# Mutating a nanobody against YhbY

The target is the bacterial ribosome assembly RNA-binding protein YhbY.

Target sequence: MAPLAGFQRKYLRGIAHHMRPVVTIGKEGLSPSVLGAVETALDAHELIKVKFADFKEKEQKHEIASRIETGAHCEVVGMIGHVVLFFRQQPDPERRKVQLPGRMD

Starting nanobody, numbered sequentially rather than by an antibody scheme: QVQLVESGGGMVQPGGSLRLSCAASGFTFSRHAMSWVRRAPGKGPEWVSYINKRGNFTLYADSVKGRFTISRDNAKNTLYLQMNSLKPEDTALYYCARWSTATGEPDYWGQGTQVTVSS

Structure prediction before any mutation:
Amino acid sequence: MAPLAGFQRKYLRGIAHHMRPVVTIGKEGLSPSVLGAVETALDAHELIKVKFADFKEKEQKHEIASRIETGAHCEVVGMIGHVVLFFRQQPDPERRKVQLPGRMD
Amino acid sequence: QVQLVESGGGMVQPGGSLRLSCAASGFTFSRHAMSWVRRAPGKGPEWVSYINKRGNFTLYADSVKGRFTISRDNAKNTLYLQMNSLKPEDTALYYCARWSTATGEPDYWGQGTQVTVSS
Repeated sequence: MAPLAGFQRKYLRGIAHHMRPVVTIGKEGLSPSVLGAVETALDAHELIKVKFADFKEKEQKHEIASRIETGAHCEVVGMIGHVVLFFRQQPDPERRKVQLPGRMD
Repeated sequence: QVQLVESGGGMVQPGGSLRLSCAASGFTFSRHAMSWVRRAPGKGPEWVSYINKRGNFTLYADSVKGRFTISRDNAKNTLYLQMNSLKPEDTALYYCARWSTATGEPDYWGQGTQVTVSS
């Protein structure tokens, strides 16, 4: 999957504005259960919010988000406060729910 | 029929090493994340390690970090756990577990293989 362009990221953040988090990361941090929940949510919704329930330093949140990108083969779209936005496009075009704005190369 | 068969357990001295294997059949192994879970005498299940479906991302419980290494060979449908610097507290029945693609929770595990670390 090609990396998201800046305008696509801005679009995704915009449509996510009113979404609620579907996965919560607690004080234990990244666990198999968190990864399983993220995978299921990405497969169902493509665009998801994940909330950090406990205080964490900005660098810790970025590290966990980066590990989720690798573990779930997804992309961080944005982070605001205690919430991170992840996107993974469904490979089956007929199952896609999010229509990325196009710059067709 | 989904089958997971663990092997490679045994008795070993503290500080020793063992390599566990889990042979998978009856499903597309490469589509599932996998984990090792252990059950020590008198205790409930404790997750040990996790590996994503591609094998390029792993997690470890704090109690085993730096000592255990999970890996997989998707061409051979086999999951592995290399256990080094074994301690008596590692004594347990070790299960491999498959993660459901539909629910994001474990859905199948094998009979387990016994690991005993004794002085």

All structures and outcomes here are computed predictions, untested by experiment.

## Round 1: T103Q+G104Q

In the binder's CDR3, Thr103 grazes target Thr40, and the Gly104 backbone hydrogen-bonds to that same residue. Computationally, the binder carrying T103Q+G104Q binds far less favorably than the starting design, our reference until something improves on it. No reliable pose emerges. Glutamine may crowd a spot suited to glycine, though either mutation could be responsible.

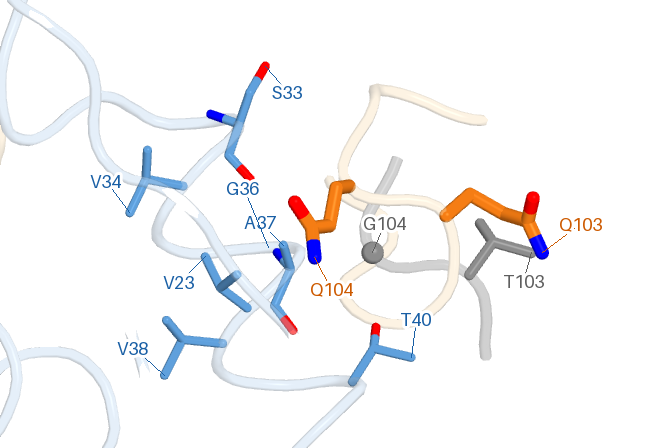
T103Q+G104Q overlaid on the reference pose near target Gly36, Ala37 and Thr40, with old side chains gray, new ones orange and target residues blue. Throughout, dashed lines are the polar contacts of just the one model drawn; the text counts only contacts that most of the models share.

## Round 2: L59G

Leu59, in the binder's CDR2, rests against target Leu30, Ser31 and Pro32. The bottom line on L59G is much poorer predicted binding. The variant cannot be placed with confidence. Glycine has no side chain, so the likely cost is lost hydrophobic contact, perhaps with a looser backbone too.

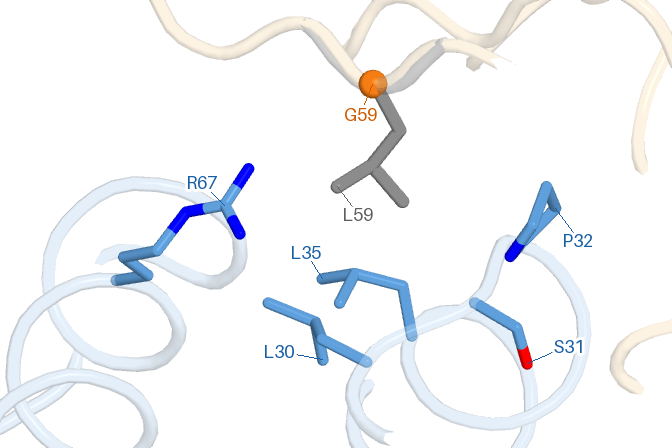
L59G overlaid on the reference pose beside target Leu30, Ser31 and Pro32.

## Round 3: L59Q+A102I

Binder Leu59 covers target Leu30 through Pro32, while Ala102 in CDR3 only brushes target Thr40. My read on L59Q+A102I is a large expected loss in affinity. Its docking is uncertain. A polar amide probably suits leucine's greasy patch poorly, but the bulkier isoleucine may also contribute.

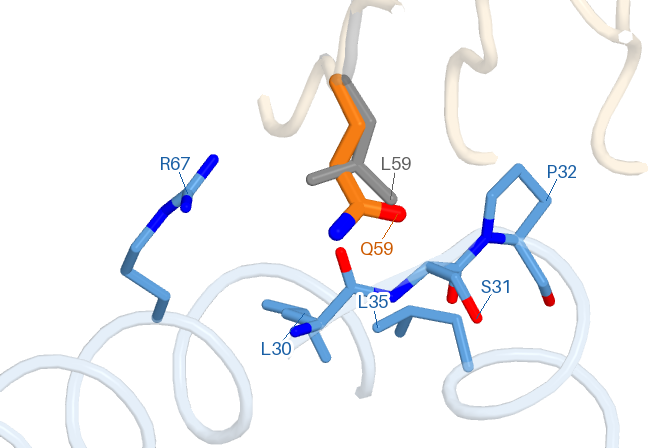
L59Q superimposed on the reference pose, with target Leu30, Pro32 and Leu35.

## Round 4: Y50T+W99M

Two binder aromatics meet target Pro32: Tyr50 in CDR2, which also reaches target Leu35, and Trp99 in CDR3, which also reaches target Ser33. Set against the reference, Y50T+W99M is predicted to be far worse. No dependable arrangement is found. Aromatic rings stack well on proline, so removing both plausibly dismantles its cradle, though their separate costs are unknown.

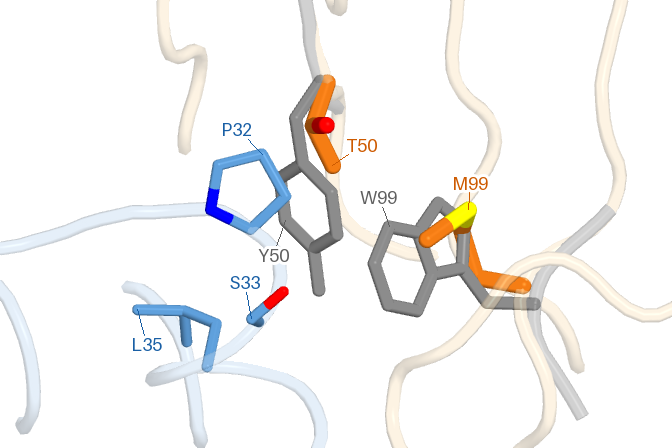
Y50T+W99M overlaid on the reference pose around target Pro32, Ser33 and Leu35.

## Round 5: F57V

Phe57, in the binder's CDR2, nestles among target Leu30, Leu35, Arg67, Thr70 and Gly71. The sequence containing F57V is modelled to bind much more loosely, with no trustworthy pose. Valine is still hydrophobic, but probably too short to bridge the two stretches of target that the ring spans.

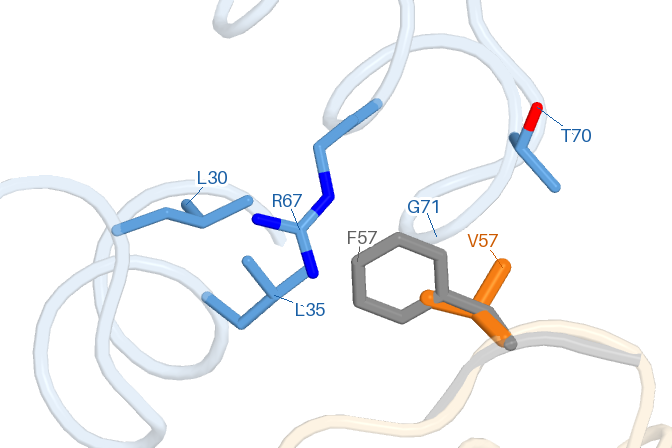
F57V placed on the reference pose among target Leu30, Leu35, Arg67, Thr70 and Gly71.

## Round 6: T58W+T101H

Both binder threonines make only glancing contact, Thr58 in CDR2 with target Arg67 and Thr101 in CDR3 with target Thr40. Computationally, T58W+T101H compares very unfavorably with the reference. The complex is too uncertain for contacts to explain why. One or both rings may be too bulky or may reshape a loop.

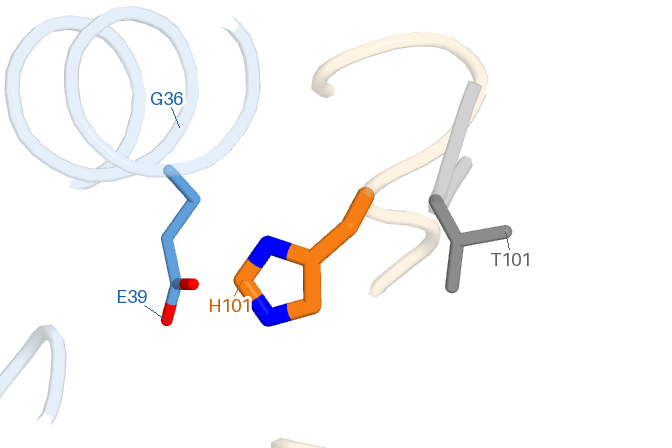
T101H near target Gly36 and Glu39.

## Round 7: F57Y+T103V

Binder Phe57, lodged between target Leu30, Leu35 and the helix bearing Thr70, gains a hydroxyl. Binder Thr103, skimming target Thr40, loses one. The upshot of F57Y+T103V is much weaker predicted binding, without a settled pose. Burying tyrosine's hydroxyl without a partner could be costly, but the valine cannot be excluded as the cause.

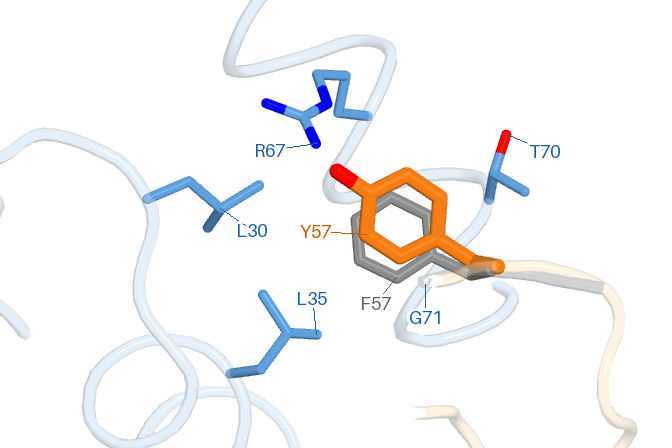
F57Y overlaid on the reference pose near target Leu30, Leu35 and Thr70.

## Round 8: Y50F+G104V

Binder Tyr50 lies against target Pro32 and Leu35, and binder Gly104 makes its backbone hydrogen bond to target Thr40. I read Y50F+G104V as a steep drop in predicted affinity. The binder's placement is unreliable. Phenylalanine keeps the ring, so suspicion leans toward branched valine restricting the backbone, although the missing hydroxyl may matter too.

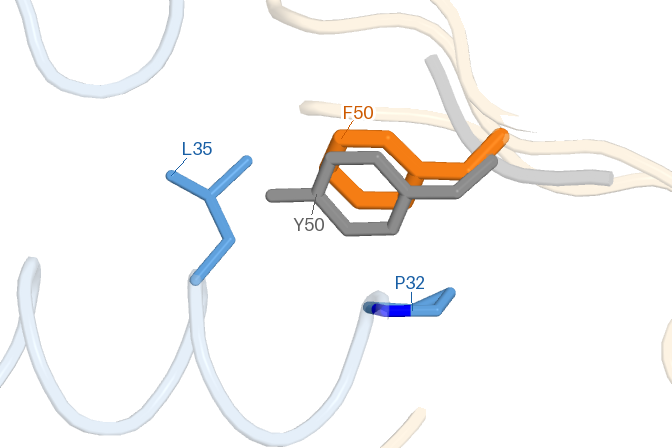
Y50F beside target Pro32 and Leu35.

## Round 9: A102T

Ala102, in the binder's CDR3, makes marginal contact with target Thr40. Compared with the reference, A102T is predicted to be better, and it becomes the new reference. Threonine touches target Thr40 just as lightly, so the contacts do not explain the gain. An effect on the loop's shape is one possibility.

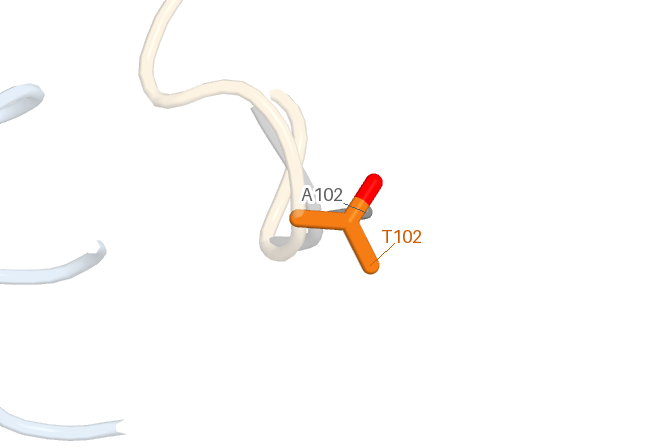
A102T, with no target residue near enough to draw.

## Round 10: N56H+W99L

Asn56, in the binder's CDR2, brushes target Thr70, while binder Trp99 now lies along target Pro32, Ser33 and Gly36. The sequence containing N56H+W99L is expected to hold the target far more loosely. It finds no convincing pose. Leucine probably cannot cover the helix as the broad indole does, though histidine's share is unknown.

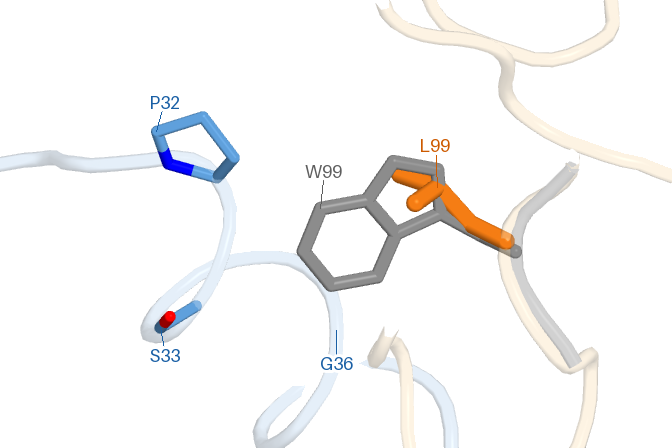
W99L superimposed on the reference pose by target Pro32, Ser33 and Gly36.

## Round 11: F57V

With A102T in place, binder Phe57 still contacts target Leu30, Leu35, Arg67, Thr70 and Gly71. Computationally, the binder carrying F57V fares far worse than the reference. As in round 5, its position is unresolved, suggesting that the gain in CDR3 cannot make up for an underfilled pocket.

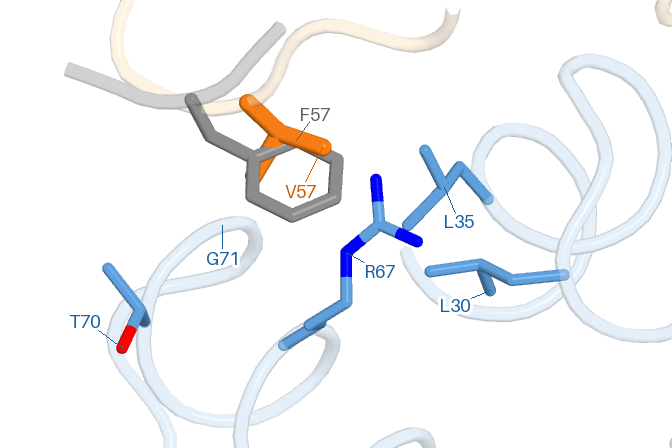
F57V among target Leu30, Leu35, Arg67, Thr70 and Gly71.

## Round 12: T103L+G104R

Binder Thr103 lightly touches target Thr40, to which the binder's Gly104 backbone hydrogen-bonds. The bottom line on T103L+G104R is much poorer modelled binding.

Binder Leu103 has no consistent contact, and Arg104 leans on target Gly36 in place of the hydrogen bond. CDR2 suffers too: Asn52 loses its bond to the target's Gly71 backbone, Arg54 its packing against target His73, and Phe57 its contact with target Leu30. Extra bulk in CDR3 may shift the whole binder.

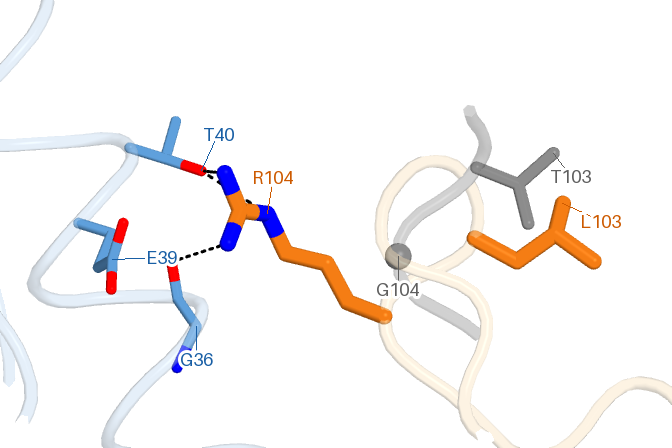
T103L+G104R near target Gly36, Glu39 and Thr40, with the old binder laid onto the new pose.

## Round 13: K53S+R54T

In the binder's CDR2, Lys53 grazes target Glu39, and Arg54 both presses against and hydrogen-bonds to target His73. My read on K53S+R54T is a predicted gain in affinity, and both mutations join A102T in the reference.

Binder Ser53 brushes target His73, and Thr54 keeps the packing there without the hydrogen bond. Binder Asn52 gains a bond to the target's Thr70 backbone, while binder Trp99 loses contact with target Ser33. Shedding long, positive side chains may let CDR2 settle better, but neither mutation can be credited alone.

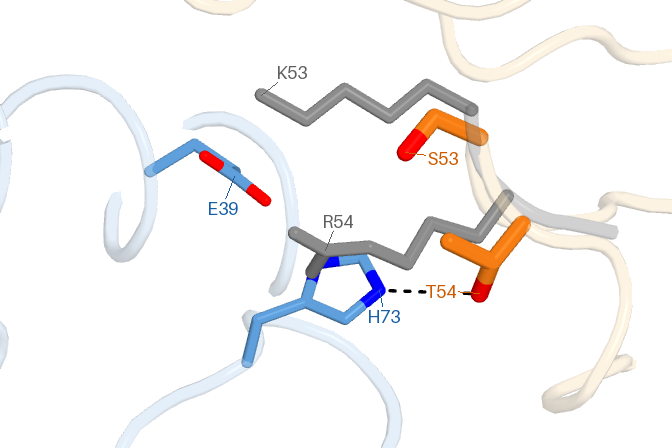
K53S+R54T beside target Glu39 and His73.

## Round 14: T54L+F57N

Binder Thr54 sits against target His73, and binder Phe57 occupies its pocket by target Leu30 and Leu35. Relative to the reference, T54L+F57N is computed to be far worse. No credible pose results. Given the F57V rounds, small, polar asparagine is the likelier cause, so we learn little about leucine at binder position 54.

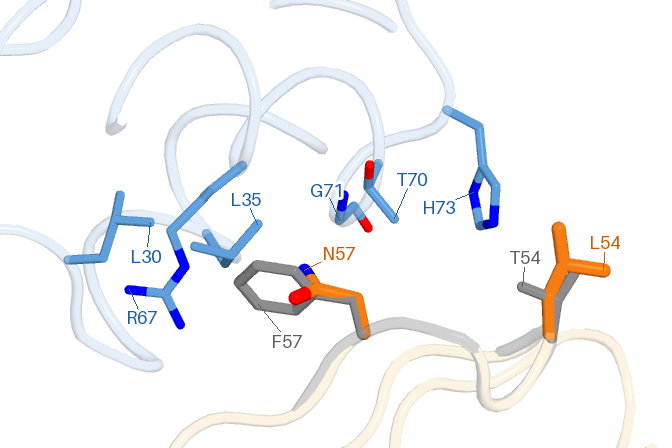
T54L+F57N overlaid on the reference pose near target Leu30, Leu35 and His73.

## Round 15: T54W+N56D

Binder Thr54 contacts target His73, while binder Asn56 only skims target Thr70 and His73. The sequence containing T54W+N56D is predicted to bind more tightly and becomes the reference.

Binder Trp54 covers target Ala72 and His73, and binder Asp56 lies against that histidine and hydrogen-bonds to it. Binder Leu59 picks up target Leu35, and binder Trp99 picks up target Ser33 and Gly36. Hydrogen bonds involving backbone are lost, from binder Asn52, Thr58 and Thr103 to target Thr70, Arg67 and Thr40 respectively. A broad ring and a carboxylate acceptor both suit histidine, and with the added packing they plausibly outweigh those losses.

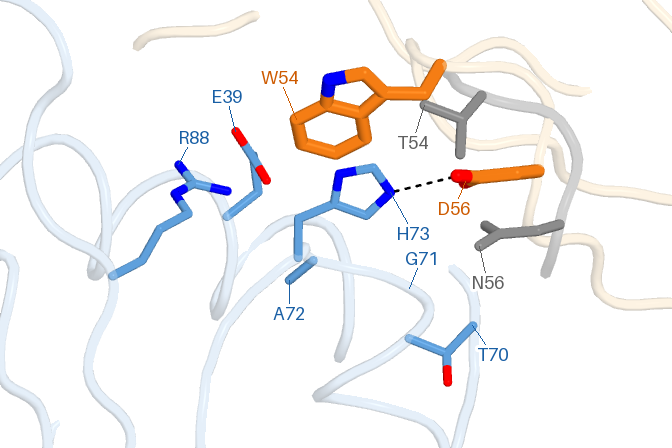
T54W+N56D near target Thr70, Ala72, His73 and Arg88.

## Round 16: S35R

Ser35, in the binder's CDR1, has no persistent contact with the target. Computationally, the binder carrying S35R binds much less favorably than the reference and lacks a well-defined pose. This position usually points inward, near binder residues such as Trp47, Tyr50 and Trp99, so arginine may disturb the rings around target Pro32.

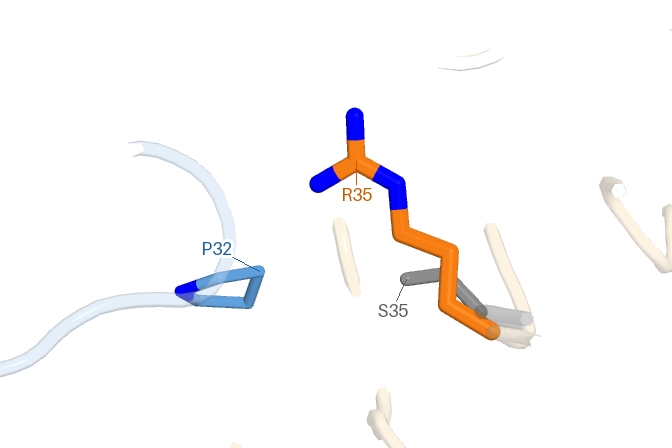
S35R near target Pro32.

## Round 17: W54R

Binder Trp54 covers target Ala72 and His73, and this mutation restores the starting arginine. The verdict on W54R is much poorer predicted binding.

Arginine still lies against target His73 but no longer covers Ala72, and binder Asp56 loses its packing against the histidine. This single mutation isolates tryptophan's advantage over arginine in this setting. The flat ring probably fits better, and a positive charge may be unwelcome near target Arg88.

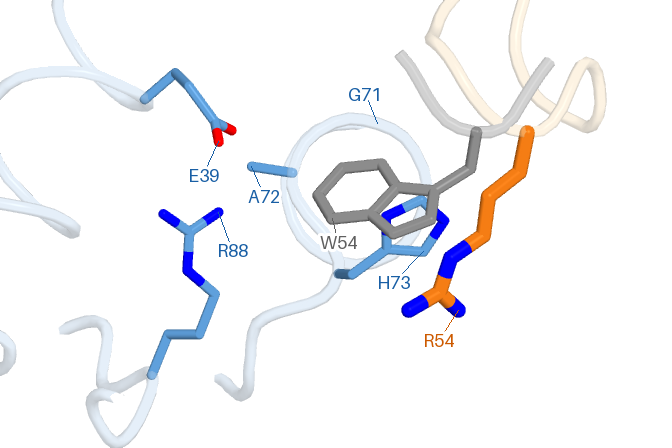
W54R beside target Ala72, His73 and Arg88.

## Round 18: W54R+T102A

Binder Trp54, on target Ala72 and His73, and binder Thr102, just reaching target Thr40, both revert to their starting residues. I read W54R+T102A as a large loss in expected affinity.

Binder Arg54 keeps only target His73, and binder Ala102 still grazes target Thr40. Binder Asp56 again loses its packing, and binder Trp99 slips off target Gly36. W54R was very costly alone, so the effect of T102A cannot be separated out.

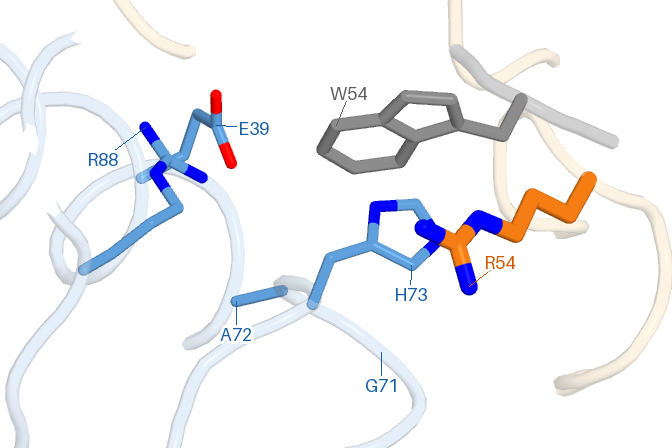
W54R with target Glu39, Ala72, His73 and Arg88.

## Round 19: W54K+D56E

Binder Trp54 spans target Ala72 and His73, and binder Asp56 hydrogen-bonds to that histidine. Against the reference, W54K+D56E is predicted to be far worse.

Binder Lys54 retains only target His73, while binder Glu56 leaves it and merely brushes target Thr70. The binder's Thr58 and Thr103 backbone bonds return, but Asn52 loses its bond to target Gly71, and Trp99 comes away from target Ser33 and Gly36. Lysine probably shares arginine's drawbacks, and glutamate may be too long to place its carboxylate on the histidine.

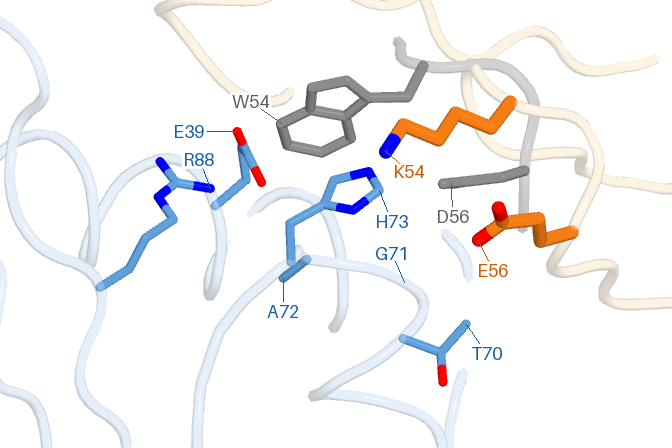
W54K+D56E near target Thr70, Ala72 and His73.

## What the predictions favor against YhbY

The best design is the round 15 reference, which carries K53S+R54W+N56D+A102T relative to the start. It is predicted to bind far better than the starting nanobody, with a confidently modelled interface.

Final sequence: QVQLVESGGGMVQPGGSLRLSCAASGFTFSRHAMSWVRRAPGKGPEWVSYINSWGDFTLYADSVKGRFTISRDNAKNTLYLQMNSLKPEDTALYYCARWSTTTGEPDYWGQGTQVTVSS

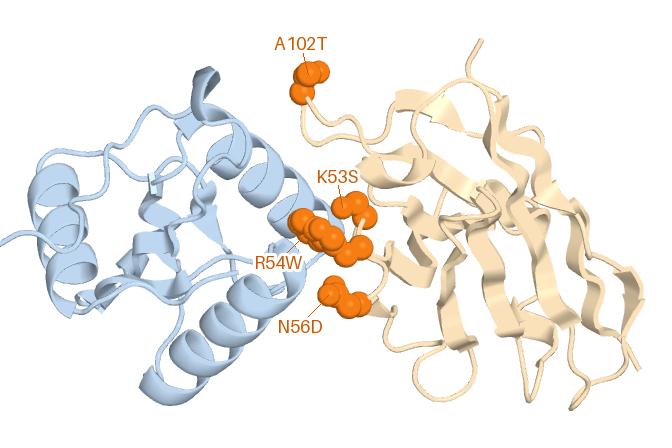
The final complex, with the target pale blue, the binder pale orange and the side chains that differ from the start as orange spheres.

The predictions favor a hydrophobic center. Binder Trp47 from the framework, Tyr50, Leu59 and Trp99 surround target Pro32, while binder Phe57 bridges target Leu30, Leu35 and the helix bearing Thr70. Single mutations support phenylalanine at 57 and leucine at 59. The case for Tyr50 and Trp99 rests on contacts and paired mutations, and Trp47 is never varied.

Around target His73, they favor a broad aromatic at binder position 54 and a short hydrogen-bond acceptor at 56, alongside Ser53. The best design also keeps the bonds from binder Asn52 to the target's Gly71 backbone and from the binder's Gly104 backbone to target Thr40. Threonine is favored over alanine at binder position 102, for unclear reasons.

In the binder, the predictions argue against shrinking the central hydrophobic residues, placing arginine at 35, or putting a long, positive side chain at 54. Bulk at 104 also looks risky, though it is only tried alongside other mutations. Light contact does not make a position safe to change, and gained hydrogen bonds need not compensate for lost packing.